Biochemist: The target is a helix-turn-helix transcriptional regulator from Endozoicomonas.

Target sequence: MDNGLLFNLKSLSQWMNLSSKKEIVKNLHKLGIPFVELTNGEVVTLYSALERGFQKNAMEEAEELIRMDEVLKLTKACRASINNYVAQGSFPQKIQLGPRKVAWRKAEVLQWVEGKRDW

Starting minibinder: SLKEEFISLVKKIVNEAENEEEKQELAKKIAKKKSEMLKSGIKFSEKDLQKVGGILFRGIIAGKISPYFAWKLLKIAQ

Backbone model:
């Protein structure tokens, strides 16, 4: 819900559990969250910008293409198992990037992992 | 309270879970707790949601939880 709530250094410090302006600003930059720095050194942003930063970073991760090595890390499966799942049609559709270059959408692989769990 | 139990589970995912299997098990408990809250007519206030968001944000920054997984948990809380 976007209620227009304004965050300053004090509220950002409490929310992030960080005492340093430098670290607060570093993390806002890291997640691409817009903010305004006032001439007196104060930092201001909206809670809605923080929440949209969550969404933006999640969507960027969701659209990320990953190769087999990352698929193995996320699934904790061996290559042979993934190849079998692909052959059986029980794994996300691969994306052909070139003659011998395949990838998957990270979000689809993560959803497949989650679908193996009952939640 | 149900709210406090929900928040405690979120903290466990971020701070205690060591692998995806543990994270998925805790996420199942979070979903069940939300269902219990809904049946009881209990809703998070904006302040409660901001607290959950803060825990998840710090988890993302520390590399303890992916942005995708954190966003899903935040949506469950809402």
């Amino acid at each position: 819900m976007d209620n227009g709530l304004l965050f300053n250094l004090k509220s950002l410090s409490q929310w992030m559990n960080l005492s340093s302006k430098k670290e607060i600003v570093k993390n806002l930059h890291k997640l691409g969250i817009p903010f305004v720095e006032l001439t007196n050194g104060e930092v201001v942003t909206l809670y809605s910008a923080l929440e949209r930063g969550f969404q933006k970073n999640a969507m960027e991760e969701a659209e990320e293409l990953i190769r087999m090595d990352e698929v193995l890390k996320l699934t904790k499966a061996c290559r042979a198992s993934i190849n079998n799942y692909v052959a059986q049609g029980s794994f996300p559709q691969k994306i052909q990037l070139g003659p011998r270059k395949v990838a998957w959408r990270k979000a689809e692989v993560l959803q497949w992992v989650e679908g193996k769990r009952d939640w | 309270s149900l709210k406090e139990e929900f928040i405690s589970l979120v903290k466990k995912i971020v701070n205690e879970a060591e692998n995806e299997e543990e994270k998925q098990e805790l996420a199942k408990k979070i979903a069940k707790k939300k269902s219990e809250m809904l049946k009881s007519g209990i809703k998070f206030s904006e302040k409660d949601l901001q607290k959950v968001g803060g825990i998840l944000f710090r988890g993302i920054i520390a590399g303890k939880i992916s942005p995708y997984f954190a966003w899903k948990l935040l949506k469950i809380a809402q």

All structures and binding outcomes here are computed predictions, and none has been measured.

What does F69→R/A70→V do to the binder?

Structural biologist: It gives a large predicted loss. In helix 4, F69 only grazes target E114 and W119, and A70 grazes target F54. The variant cannot be placed reliably, and those light contacts don't explain the loss.

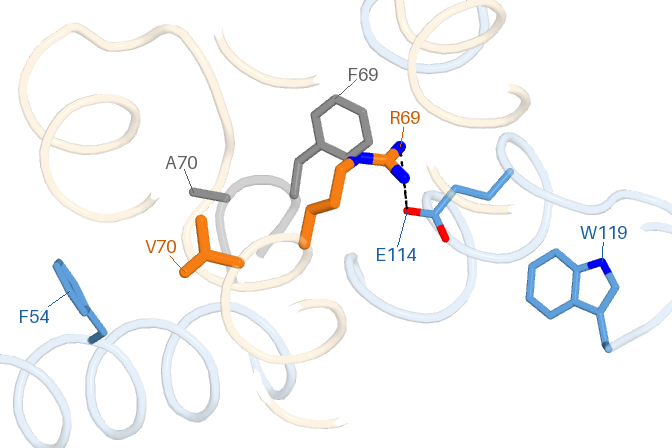
F69→R/A70→V near target F54, E114 and W119, with old side chains gray, new ones orange and target residues blue. Only one of the repeated predictions is pictured each time, with dashes for its possible hydrogen bonds; the description keeps to bonds found in a majority of the models.

Biochemist: And W71→F, in the same helix?

Structural biologist: Predicted affinity falls sharply. W71 lies against target F54, Q55, A58 and M59. The variant's placement is uncertain, but a single ring probably cannot span that patch.

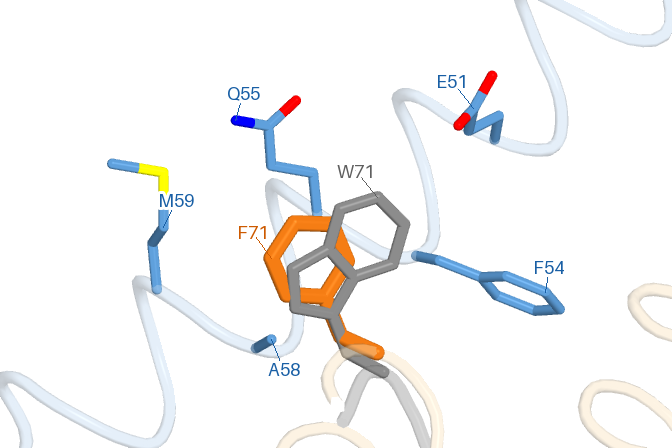
W71→F beside target F54, Q55, A58 and M59.

Biochemist: What about K28→Y/Q50→W?

Structural biologist: It is predicted to bind more weakly. K28 forms a salt bridge with target D118, while Q50 hydrogen-bonds to target W15 through a backbone contact and rests on target Y47. Without a dependable model of the variant, either swap could be responsible.

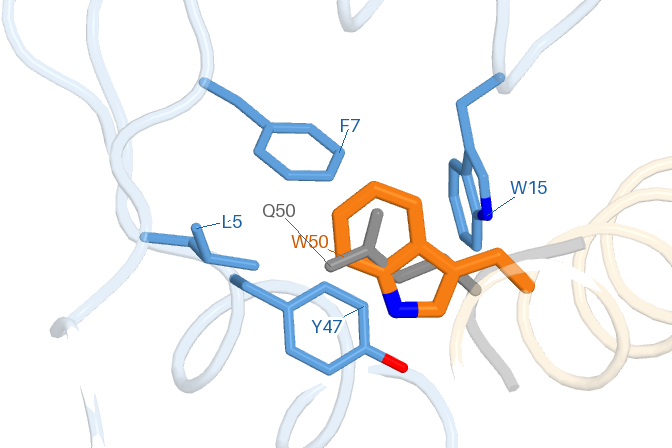
Q50→W among target L5, F7, W15 and Y47.

Biochemist: How does I61→M fare?

Structural biologist: It is expected to reduce affinity. I61, in helix 3, meets target N27. Flexible methionine may fit there less snugly than branched isoleucine, though its position is unresolved.

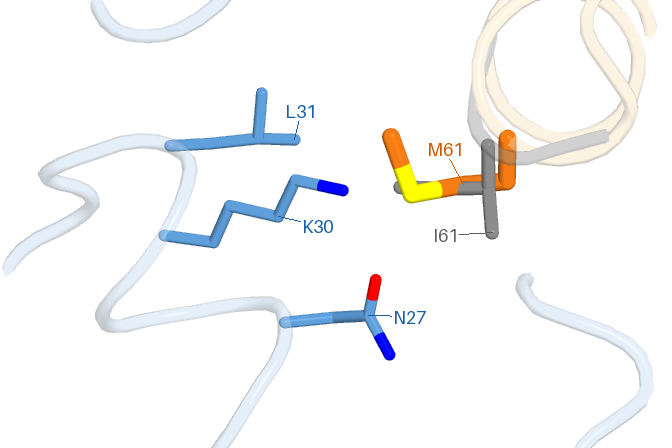
I61→M near target N27, K30 and L31.

Biochemist: And A27→K/L74→Y?

Structural biologist: That is a large predicted gain, and it becomes the parent sequence. L74 touches target F54; tyrosine keeps that contact and adds hydrogen bonds to target Y47 and E51. A ring tipped with a hydroxyl plausibly suits this boundary between nonpolar and polar surface. K27 gives up alanine's contact with target W119 and finds no steady partner, while binder K28 loses its salt bridge. Tyrosine looks the likelier contributor, but neither swap appears alone.

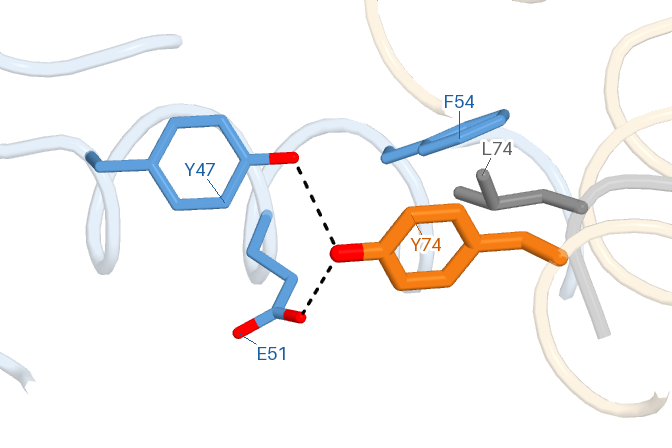
L74→Y beside target Y47, E51 and F54.

Biochemist: What happens with G54→S?

Structural biologist: Predicted affinity rises, and the swap is carried forward. Glycine scarcely reaches target W15, whereas serine sits against it and hydrogen-bonds to its backbone. Binder R58 also gains a bond to the backbone of target Q14. The small hydroxyl seems to help fasten helix 3 to this stretch of main chain.

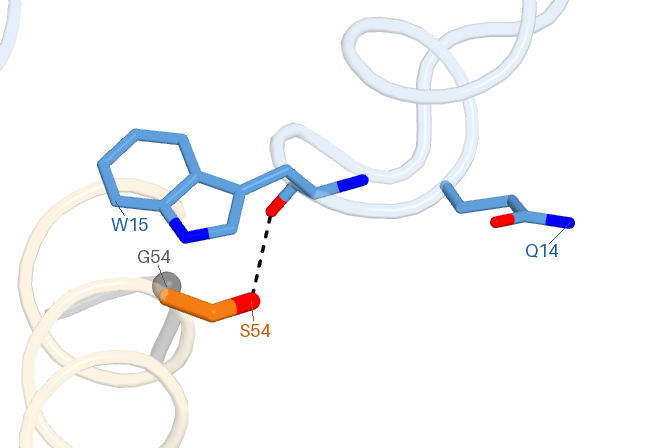
G54→S beside target Q14 and W15.

Biochemist: And F57→W/A70→P?

Structural biologist: The pair is predicted to be very damaging. F57 nestles among target W15, L31, I33 and F54, and A70 now leans on that same F54. No trustworthy complex emerges, but tryptophan could crowd the pocket and proline could distort helix 4.

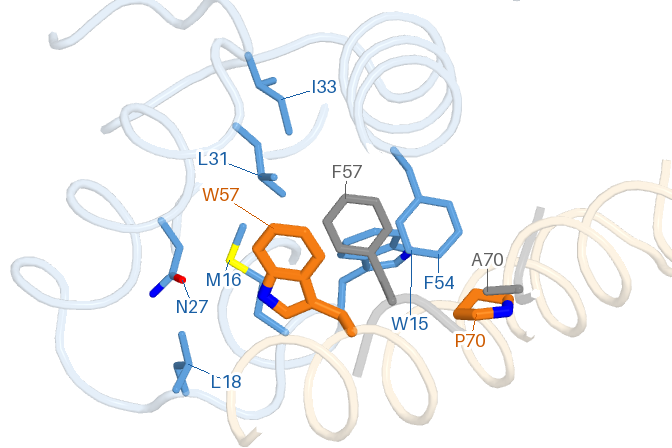
F57→W/A70→P near target W15, L31, I33 and F54.

Biochemist: What about F57→A/Y68→S?

Structural biologist: Predicted affinity falls steeply. F57 fills its hydrophobic pocket, and Y68 covers target E61, A62 and A107. Removing both rings presumably sacrifices much buried surface, although the resulting arrangement is uncertain.

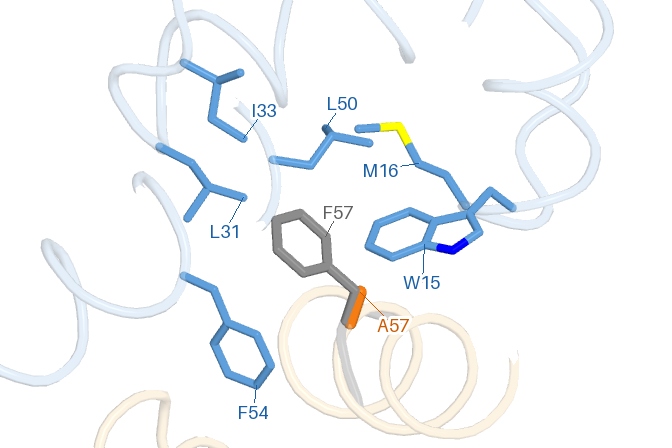
F57→A laid onto the parent's pose, near target W15, L31, I33 and F54.

Biochemist: How does E20→K/G53→W turn out?

Structural biologist: It is expected to reduce affinity greatly. E20 only brushes target E114, while G53 faces target W15 and Y47. The variant has no reliable placement, but tryptophan may be too bulky where helix 3 passes those rings.

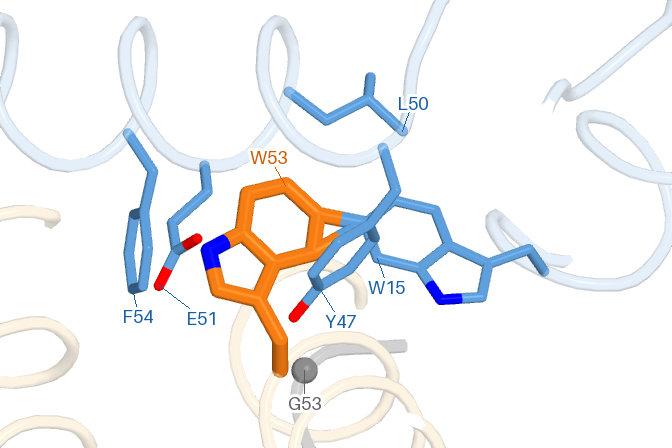
G53→W among target W15, Y47, L50 and F54.

Biochemist: And E46→R/Q50→Y?

Structural biologist: It is predicted to be tolerated, with no clear gain, so the parent sequence stays. E46 has no steady partner, whereas arginine pairs with target D2. Y50 lies against target W15 and Y47 but lacks glutamine's hydrogen bond, and binder K27 gains a salt bridge to target E114. These changes may offset each other, or the salt bridges may add little in water.

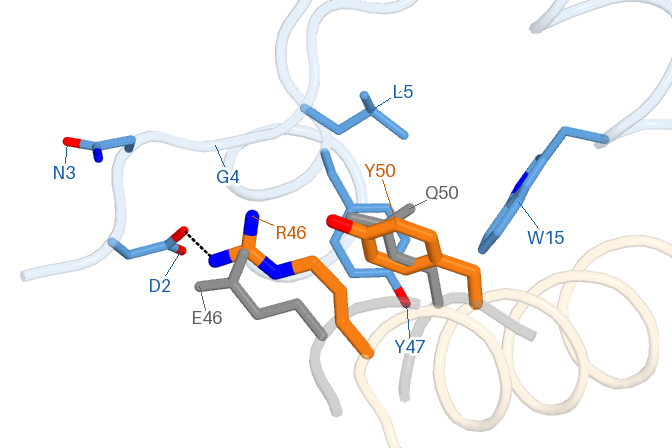
E46→R/Q50→Y near target D2, L5, W15 and Y47.

Biochemist: What does G53→A do?

Structural biologist: Predicted affinity is about unchanged, and the swap isn't kept. Like glycine, alanine only skims target W15 and Y47, so there seems to be room for a methyl group. Binder Y74 loses its hydrogen bond to target Y47, suggesting that bond is dispensable.

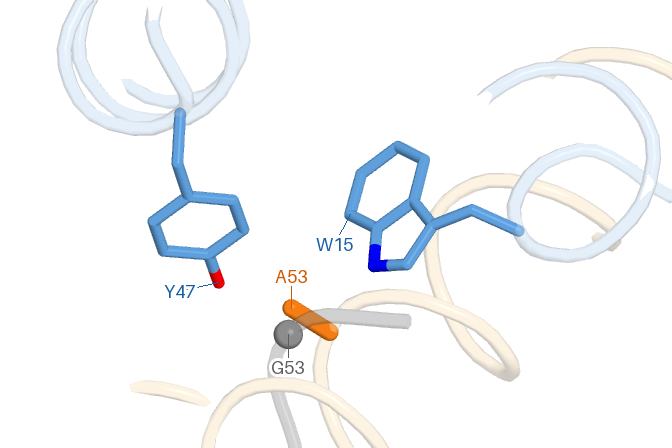
G53→A beside target W15 and Y47.

Biochemist: And F57→Y/Y74→F?

Structural biologist: It is predicted to bind far more weakly. One swap brings a hydroxyl to the nonpolar pocket by target L31 and I33; the other removes the hydroxyl that bonds to target Y47 and E51. Either could be costly, and the model is too uncertain to separate them.

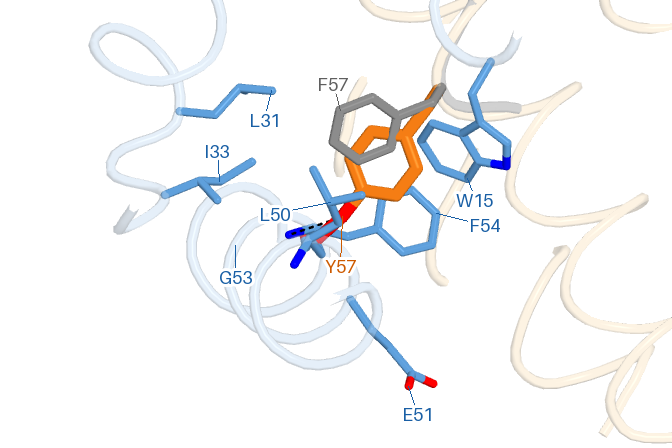
F57→Y among target W15, L31, I33 and F54.

Biochemist: What about P67→R/L73→V?

Structural biologist: That is a predicted loss. P67 touches target N57, while arginine hydrogen-bonds to it, reaches target L31 and forms a salt bridge with target E61. However, binder S66 loses its hydrogen bond to that glutamate and Y68 stops packing against it, so arginine may displace useful contacts. Position 73 has no steady target contact either way, though valine could weaken the helix.

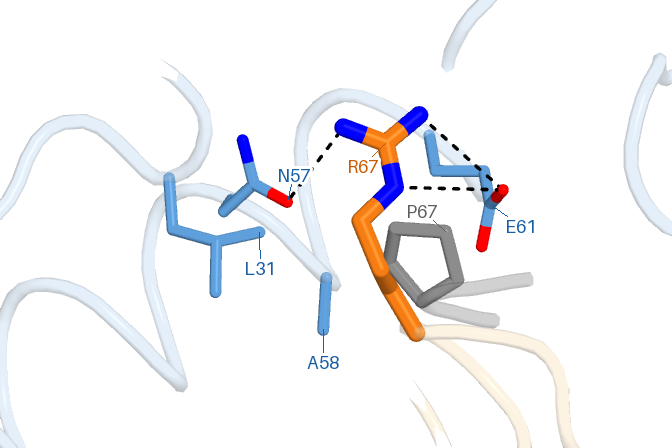
P67→R near target L31, N57, A58 and E61.

Biochemist: How does R58→L fare?

Structural biologist: It is predicted to be severely damaging. Leucine still touches target M16 and N17, but cannot make arginine's hydrogen bonds to the backbone of target Q14 and W15. Binder F57 and I61 also lose some packing. Those bonds probably help seat helix 3.

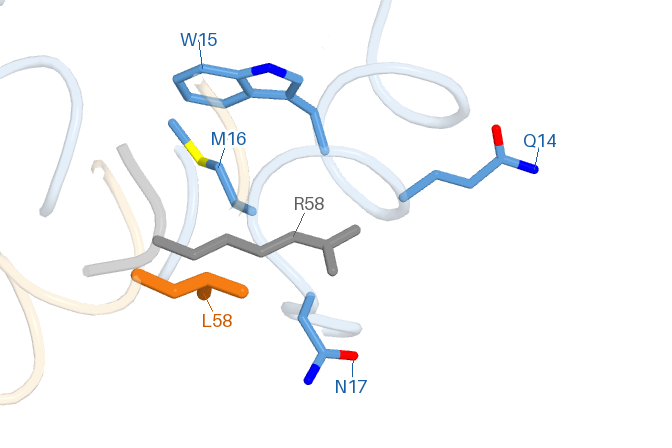
R58→L beside target Q14, W15, M16 and N17.

Biochemist: And E20→V?

Structural biologist: It is predicted to be neutral and is left behind. Valine trades a glancing contact with target E114 for packing against target V113, apparently too peripheral to matter.

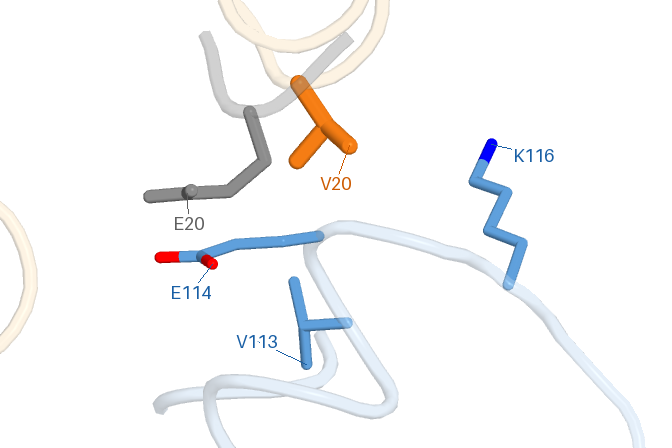
E20→V near target V113, E114 and K116.

Biochemist: What happens with R58→K?

Structural biologist: Predicted affinity falls. Lysine keeps the charge and lies along target W15, M16 and N17, but the backbone hydrogen bonds disappear. Taken with leucine, this suggests the site needs arginine's branched array of hydrogen-bond donors.

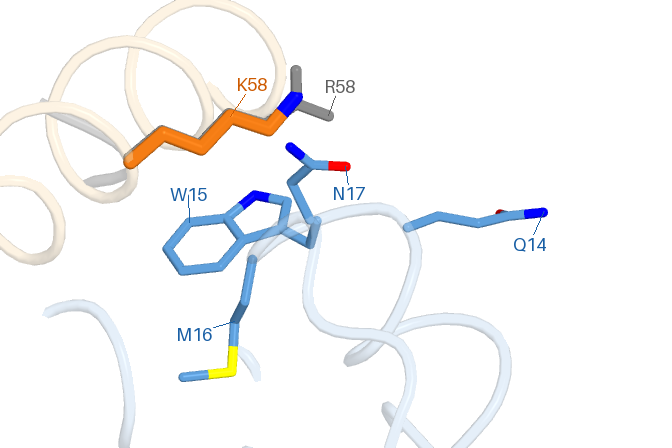
R58→K beside target Q14, W15, M16 and N17.

Biochemist: And I61→M/P67→W?

Structural biologist: It is expected to enhance affinity and becomes the parent sequence. Where proline meets only target N57, tryptophan spreads across target L31, F54, N57, A58 and E61, with a backbone hydrogen bond to the last. M61 hardly reaches target N27, which isoleucine contacts along with M16, and binder F57, R58 and Y68 shed some packing. Since I61→M alone is a predicted loss in the starting design, tryptophan's broad surface probably supplies the gain, though no variant isolates it.

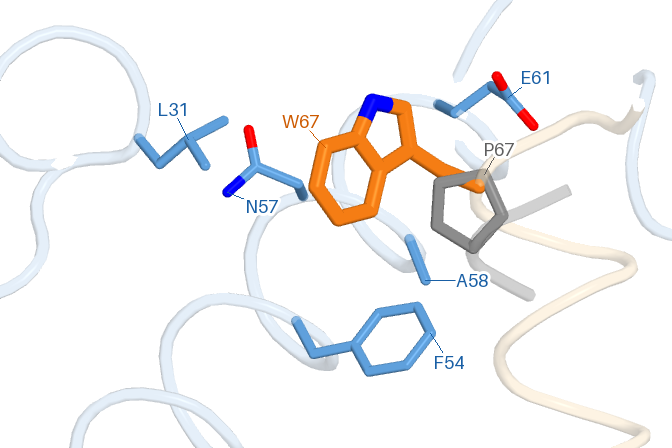
P67→W among target L31, F54, N57, A58 and E61.

Biochemist: What about I60→V/Y74→F?

Structural biologist: It gives a large predicted loss. Shorter V60 nearly loses contact with target F54. F74 keeps tyrosine's packing but not its hydrogen bonds to target Y47 and E51, and binder S66 lets go of target E61. Both variants containing Y74→F fare badly, which implicates the hydroxyl, but each carries another swap.

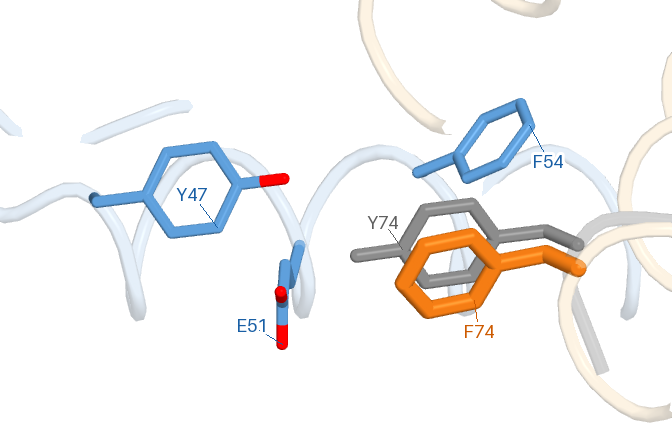
Y74→F beside target Y47, E51 and F54.

Biochemist: And Y68→F?

Structural biologist: It is predicted to be tolerated, without displacing the parent sequence. Phenylalanine retains the contacts with target M59 and A62 and the backbone hydrogen bond with target E61, while touching target L110 instead of A107. This hydroxyl appears unnecessary.

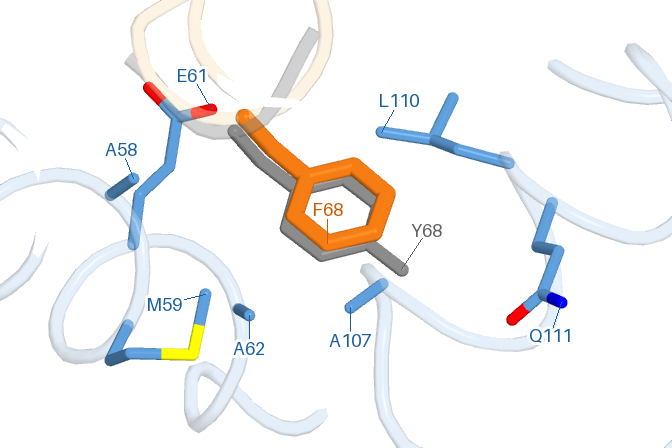
Y68→F near target M59, E61, A62, A107 and L110.

Biochemist: Which design comes out best overall?

Structural biologist: The one carrying A27→K/G54→S/I61→M/P67→W/L74→Y. It is predicted to bind much more tightly than the starting design, with a confidently modelled interface.

Final sequence: SLKEEFISLVKKIVNEAENEEEKQELKKKIAKKKSEMLKSGIKFSEKDLQKVGSILFRGIMAGKISWYFAWKLYKIAQ

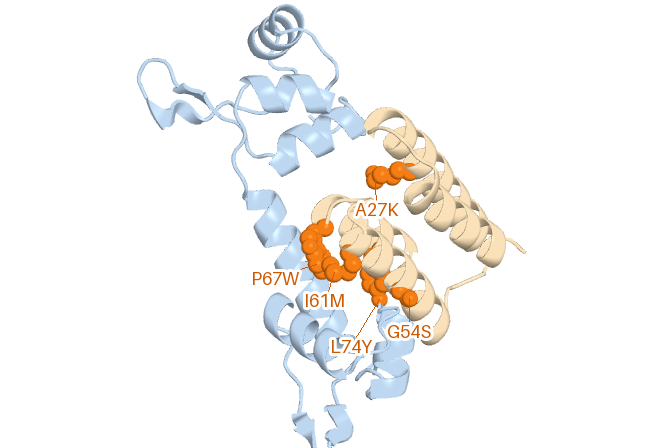
The final complex, with the target pale blue, the binder pale orange and side chains that differ from the start as orange spheres.

Biochemist: So what does this target want from a binder?

Structural biologist: The predictions favor broad hydrophobic coverage from helices 3 and 4. Binder I60, W67, A70, W71 and Y74 gather around target F54, and binder F57 sits between target W15 and L31. Large rings suit positions 67 and 71, while either tyrosine or phenylalanine serves at 68.

They also favor well-placed hydrogen bonds at the edges: binder S54 and R58 to the backbone around target W15, and probably the Y74 hydroxyl to target E51.

They argue against shrinking binder W71 or replacing R58, even with lysine. Less certainly, because those swaps come in pairs, they discourage changing F57, shortening I60, or putting a large ring at 53 or valine or proline at 70. Variants adding salt bridges through arginine at 46 or 67 bring no predicted gain.